Side-chain replacements in a minibinder against a DUF3887 protein

The starting design is a 63-residue, three-helix minibinder that lays its first helix across strands of its target, a DUF3887 domain-containing protein from Deinococcus puniceus.

Target sequence: MNTHTPQQAVTEFLTLWQAGAYNEMARLLPKQGTPLKKQPVGKVRQTYRVRTLQTFVVLAAADTDPAAANVDVQLVYAEAGELHFKRWRFRMVHFGKGEQPVPRNRAQGRWKPQATYLLPDPPALRA

Starting design: MATPEEEEIFITLLVHVLARLGIFGAREIRRLIRRHGLEAPVSPRVHRRIVRRARRVKRAAAQ

All structures and binding effects here are model predictions, so experiments might tell a different story.

Along binder helix 1, I9 rests on target V57 and L59, F10 on target F85 and L125, and L13 on a target patch made of T55, F56, V57, Q74 and V76. Further along, H16, V17 and L21 meet target T55, V76 and L83 respectively, and R20 hydrogen-bonds to target Q54. From binder helix 2, R35 forms a salt bridge with target E82 while H36 leans on target F85. The binder's loop residues A2, G37 and E39 meet the target's C-terminal end.

1. Basically, H16Q pushes predicted binding upward. The helix 1 histidine only rests against target T55, whereas glutamine keeps that contact and adds a hydrogen bond, plausibly because its flexible amide is easier to aim at the threonine. Other contacts shift and may contribute. Binder L14 picks up target F85, and binder H36 leaves F85 for target E82 and a hydrogen bond to the target's L83 backbone. Binder R35 loses its salt bridge, and binder L21 comes off target L83. H16Q goes into the working design, the best so far and the baseline for the next trial.

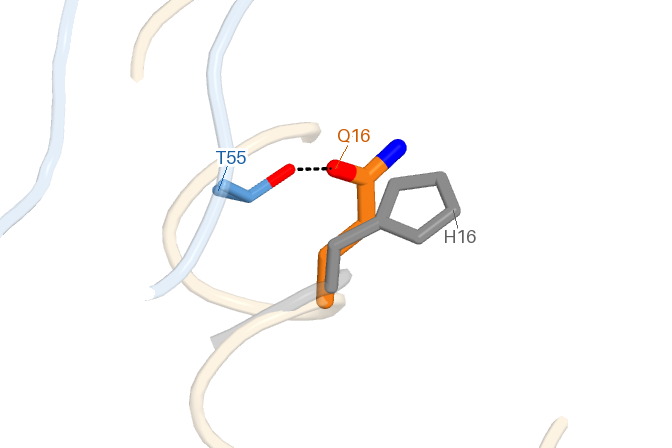
H16Q beside target T55, with the old side chain in gray, the new one in orange and the target's residues in blue. In every panel, a dashed line is a polar contact in that particular model; the text follows the consensus of the predictions, so the two can differ.

2. Incorporating A2W is expected to reduce affinity. Alanine in the binder's N-terminal loop touches target A124. Tryptophan reaches target L125 as well, and binder I9 gains contact with target L59. The added contacts don't explain the drop, though a bulky ring may be awkward to accommodate here.

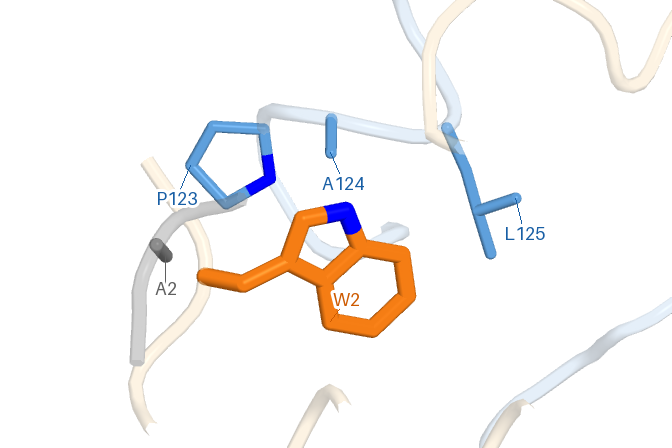
A2W with target P123, A124 and L125.

3. R20M, applied to the working design, yields a looser predicted binder. Arginine on helix 1 hydrogen-bonds to both the side chain and the backbone of target Q54. Methionine still lies against Q54 but has no side-chain donor for either bond, which is the likely cost. Binder Q16 also loses its packing against target T55.

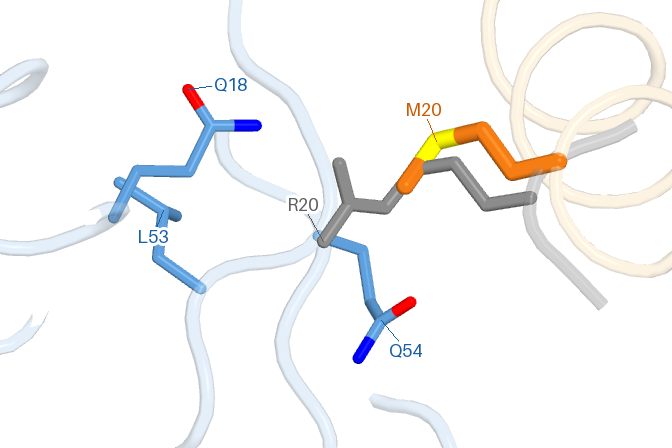
R20M with target Q18, L53 and Q54.

4. For the M1S variant, computed affinity is much higher than the working design's. Neither methionine nor serine holds a lasting contact with the target from this first loop position, so the interface offers no explanation. A small polar residue may suit a free chain end better than a greasy one, but that is a guess. M1S is carried forward with H16Q.

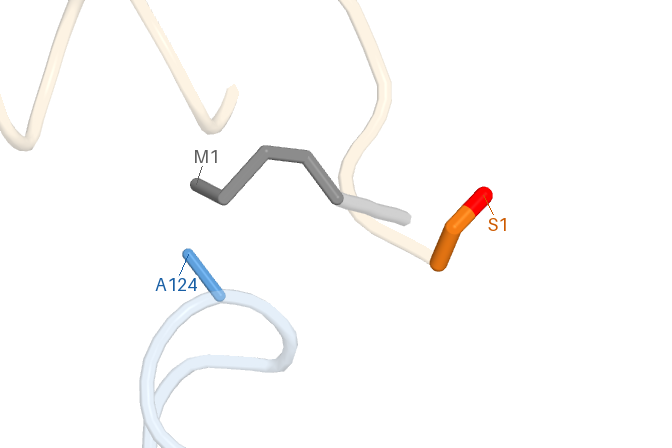
M1S with target A124.

5. What A40G does to modelled binding is reduce it sharply. This loop alanine only grazes target A124, and glycine loses even that. Meanwhile, binder P41 comes away from target A124 and L125, and binder V17 from target L83. Glycine allows more backbone freedom, so the alanine may matter mostly for shaping the loop that presents the proline.

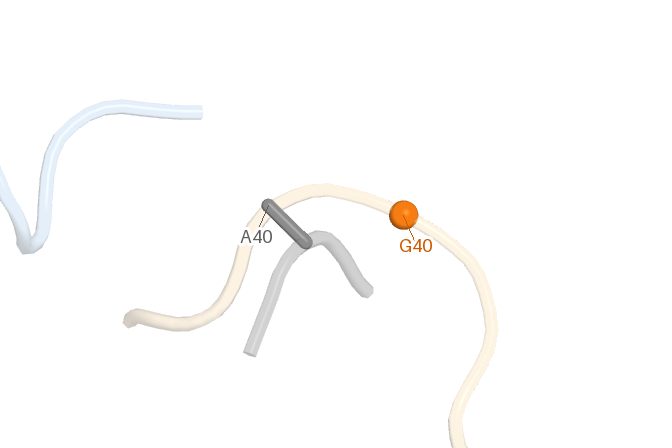
A40G, with the old binder laid onto the new pose and no target residue near enough to draw.

6. Basically, R35A sends predicted binding a long way down. In the working design, this helix 2 arginine hydrogen-bonds to the backbone of G81 in a target loop. Alanine has neither the reach nor the donor groups, and it makes no stable target contact. Losing that tether is a reasonable explanation.

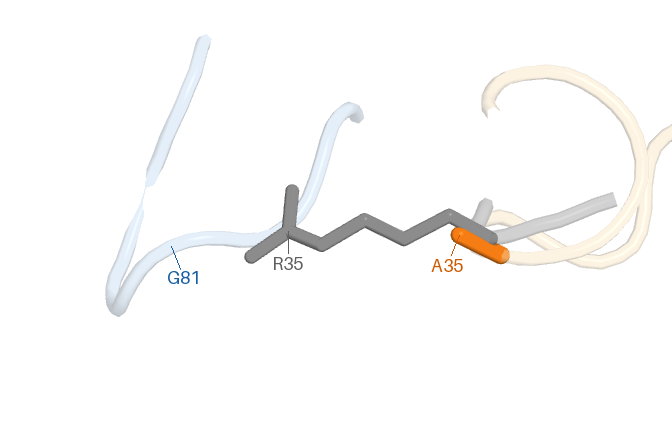
R35A with target G81.

7. Incorporating T3S is predicted to boost affinity. The replacement removes a methyl group from the binder's N-terminal loop, where neither side chain steadily touches the target. Elsewhere, target A124 gains contact with binder F10 and loses it with binder P41. Any benefit looks indirect, and that exchange may or may not be the cause. T3S joins M1S and H16Q in the working design.

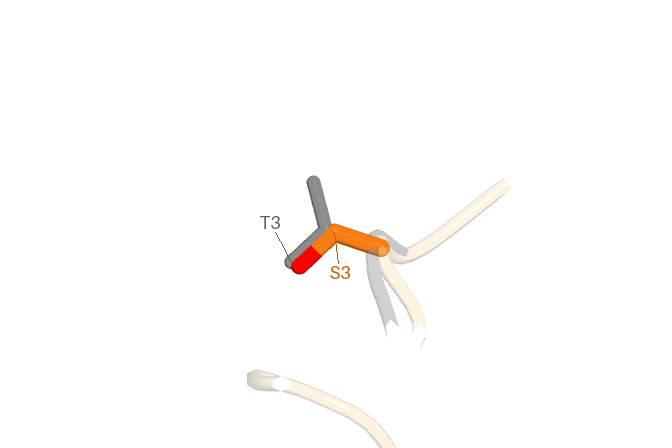
T3S, with no target residue close enough to be shown.

8. R20N, applied to this binder, yields a much looser complex in the model. Arginine by now lies against target Q18 as well as Q54. Asparagine keeps the hydrogen bond to the Q54 backbone but gives up the side-chain bond and the packing. Binder F10 also leaves target A124, and binder L14 leaves target F85. Read alongside R20M, this suggests that the site wants length and a hydrogen-bonding tip together.

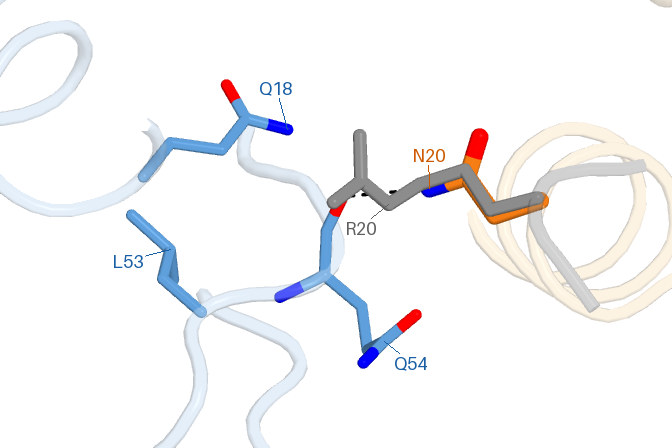
R20N with target Q18, L53 and Q54.

9. The F10E variant's predicted affinity is far below the working design's. The phenyl ring on helix 1 sits against target F85, A124 and L125, linking a strand to the C-terminal helix. With glutamate, the binder cannot be placed reliably, so there are no new contacts to read. Burying a charge among those nonpolar side chains is probably expensive.

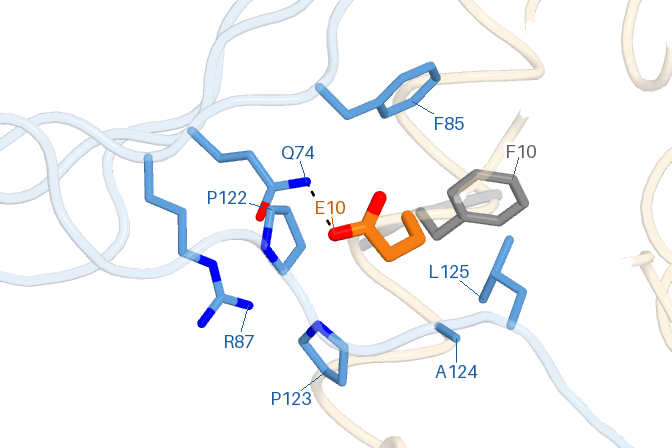
F10E among target residues including F85, R87, A124 and L125.

10. What L13G does to computed binding is weaken it greatly. Leucine covers target T55, F56, V57, Q74 and V76 from the middle of helix 1. Glycine just brushes target L59 and Q74, and the binder adopts a different pose. The leucine appears to seat the helix on the strands, and glycine may also destabilize the helix itself.

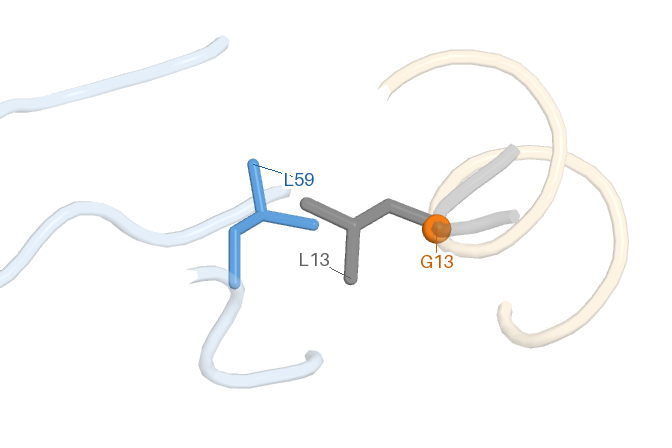
L13G near target L59, with the old binder laid onto the new pose.

11. Basically, A2L drives expected binding steeply downward. Leucine keeps alanine's contact with target A124 and adds target P122. Around it, binder E6 shifts from target P123 to P122 and binder I9 gains target Q74, while binder F10 loses target A124 and binder R20 loses target Q18. As with A2W, a larger residue touches more and fares worse, though size cannot be everything, since leucine costs more than tryptophan did.

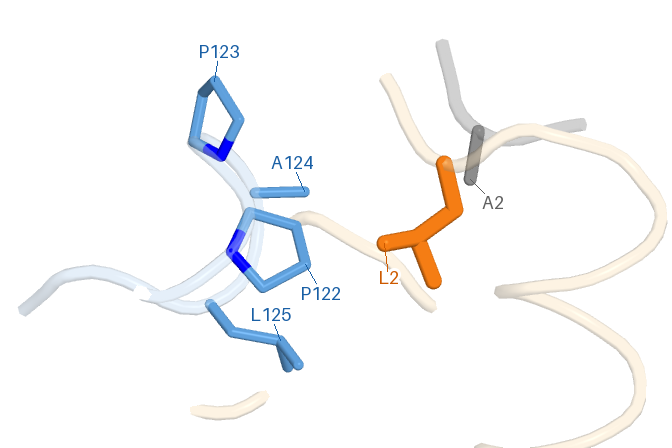
A2L with target P122, P123, A124 and L125.

12. Incorporating L13H is predicted to cut affinity severely. Leucine's broad contact around target V57 and V76 gives way to a complex with no dependable arrangement. Histidine has bulk, but it is flat and polar. Together with L13G, this suggests that the patch needs a side chain that both fills the space and is hydrophobic.

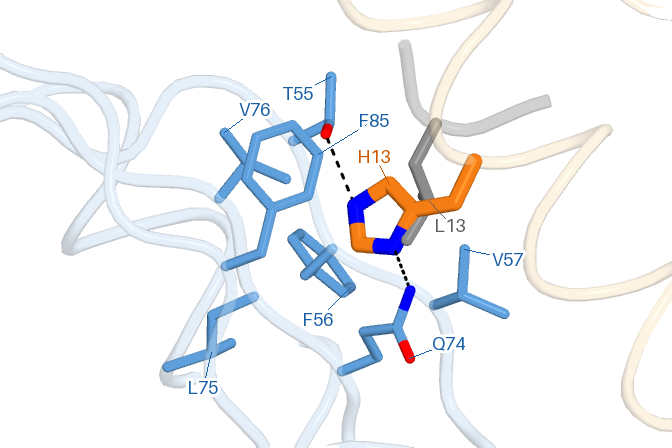
L13H with target T55, F56, V57, Q74, L75, V76 and F85.

13. E6D, applied to the working design, yields a weaker modelled binder. This helix 1 glutamate forms a salt bridge with target R87 and rests on target P123. Aspartate keeps the bridge but moves to target P122. Binder I9 and P41 gain target Q74 and A124 respectively, but binder F10 loses target A124, binder L13 loses target F56, and binder R20 loses its bond to the target's Q54 side chain. The shorter acid may hold its partner only by shifting the helix.

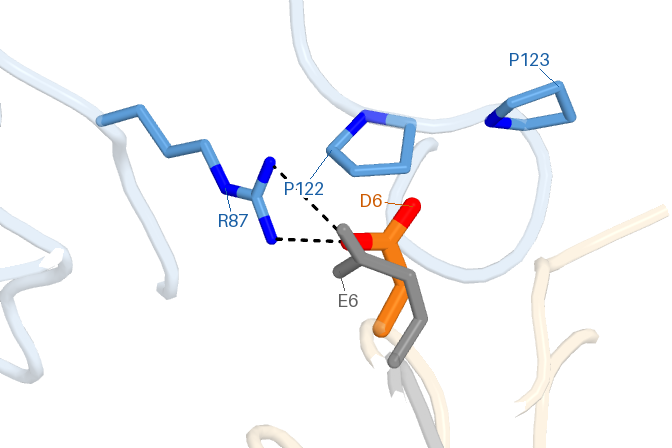
E6D with target R87, P122 and P123.

14. With E6I, predicted affinity falls far short of the working design's. Isoleucine cannot reproduce glutamate's salt bridge with target R87, and the model finds no trustworthy placement for the variant. Since aspartate retains the charge and does less harm, the pairing with R87 probably matters.

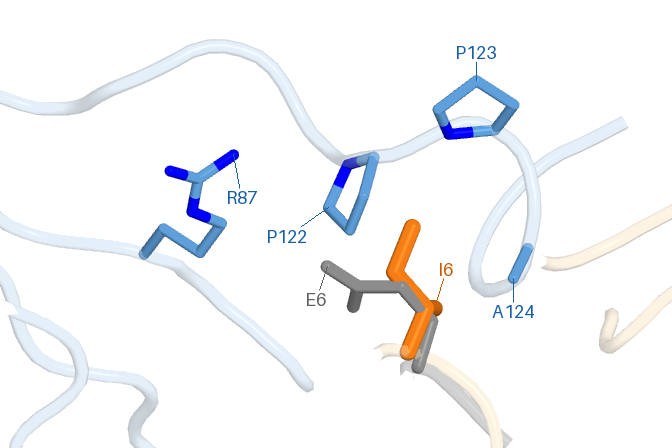
E6I with target R87, P122, P123 and A124.

15. What P41W does to expected binding is lower it drastically. Both proline and tryptophan touch target L125 from this binder loop, but in the variant both A2 and F10 of the binder lose target A124. The large ring may disturb that corner, or the loop may miss proline's rigidity.

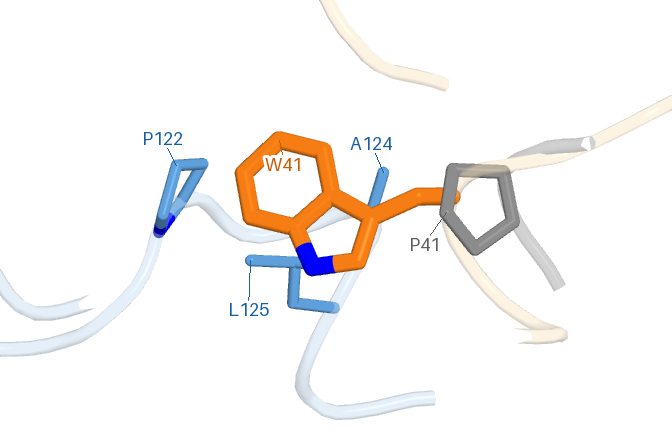
P41W with target P122, A124 and L125.

16. Basically, L38I pushes computed binding far downward. Both isomers lie against target F85 from the binder loop, and no other contact changes, so the contacts leave this unexplained. Isoleucine branches closer to the backbone, which might suit the loop poorly.

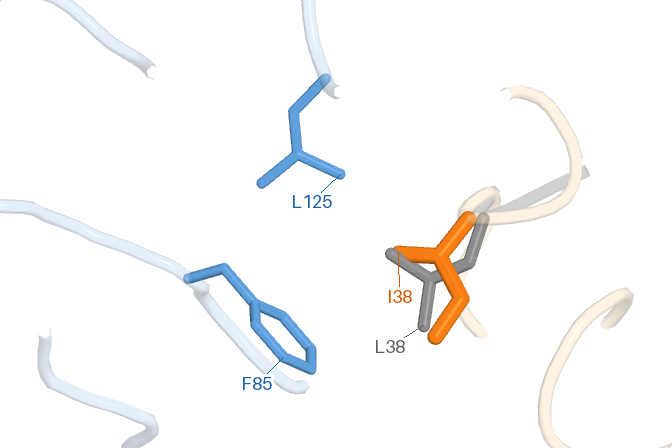
L38I with target F85 and L125.

17. Incorporating I9A is expected to reduce affinity heavily. In the working design, this helix 1 isoleucine only skims target V57, L59, Q74 and R87, yet with alanine no reliable binding mode emerges. Light contacts may add up to useful coverage that a methyl group cannot supply.

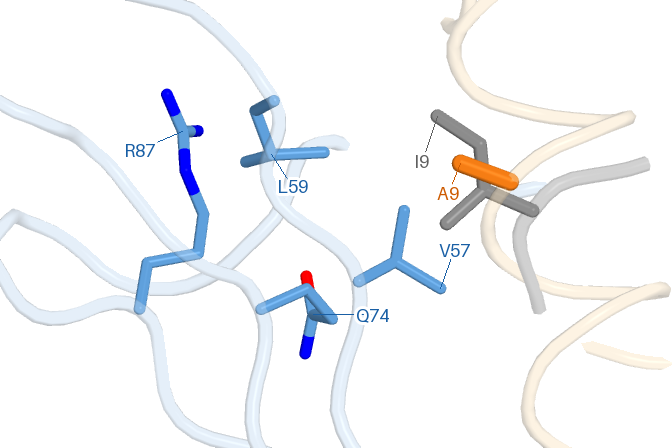
I9A with target V57, L59, Q74 and R87.

18. H47F, applied to this binder, yields far looser predicted binding. The position is on helix 3, and neither ring has a persistent target contact. Binder A2 trades its packing against target A124 for a backbone hydrogen bond to it and contact with target L125, and binder L21 regains target L83. However, binder F10 loses target A124 and binder L14 loses target F85. The effect is presumably indirect, perhaps through the binder's own fold.

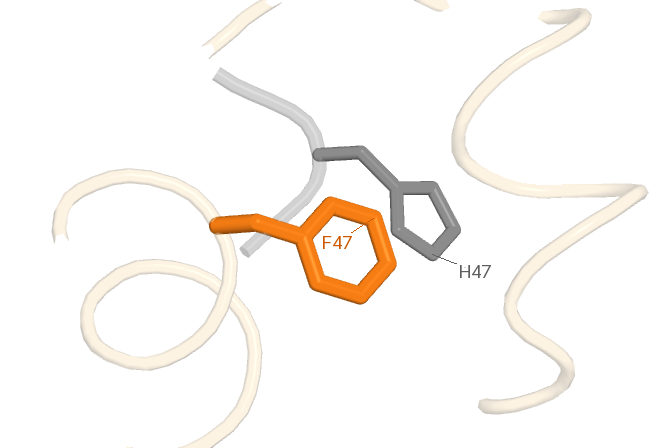
H47F, with no target residue within drawing distance.

19. For H36Y, modelled affinity is much lower than the working design's. The helix 2 histidine nestles against target E82 and L83 and hydrogen-bonds to the L83 backbone. With tyrosine, the binder's position becomes uncertain. The longer side chain carries its donor further out, so it probably cannot make the same bond in the same space.

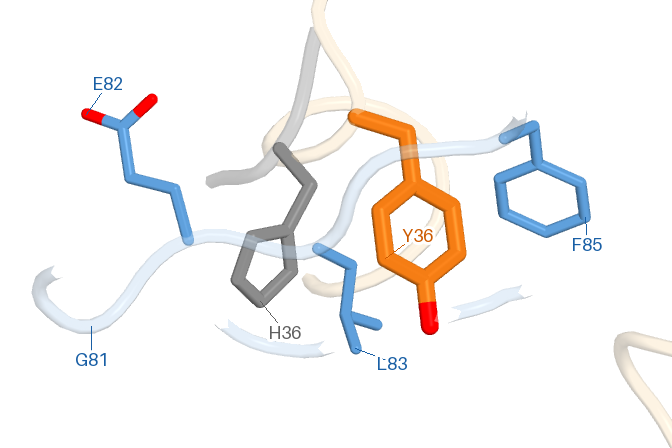
H36Y laid onto the earlier design's pose, with target G81, E82, L83 and F85.

The best design overall carries M1S, T3S and H16Q. It is predicted to bind far better than the starting design, and its interface is modelled with confidence.

Final design: SASPEEEEIFITLLVQVLARLGIFGAREIRRLIRRHGLEAPVSPRVHRRIVRRARRVKRAAAQ

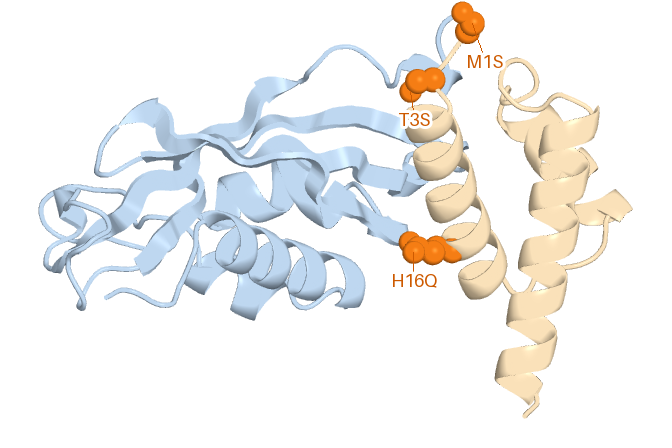
The whole final complex, with the target in pale blue, the binder in pale orange and the side chains that differ from the start as orange spheres.

For this target, the predictions favor a hydrophobic helix face. That means an aliphatic L13 on the target strands around V57 and V76, an aromatic F10 against target F85, A124 and L125, and more bulk than alanine at binder position 9. Binder L14 and V17 extend that face onto target F85, V76 and L83, although neither is tested by replacement.

Around this core, they favor polar side chains with suitable reach: binder E6 for target R87, Q16 for target T55, R20 for target Q54, and H36 for the target's L83 backbone. Binder R35 is also preferred over alanine, even though its bond to target G81 is not among the final contacts. In the binder's loops, they favor keeping L38 against target F85 and P41 against target L125, with A40 between them, and a small-residue N-terminus of S1, A2 and S3, where the serines help without steady target contact.

The predictions argue against putting charge or polarity into the hydrophobic face, trimming that face, shortening the polar side chains at binder positions 6, 20 and 35, or adding bulk at 2, 36 and 41. They also counsel care with mild-looking changes, since L38I, A40G and the off-interface H47F all carry large predicted costs.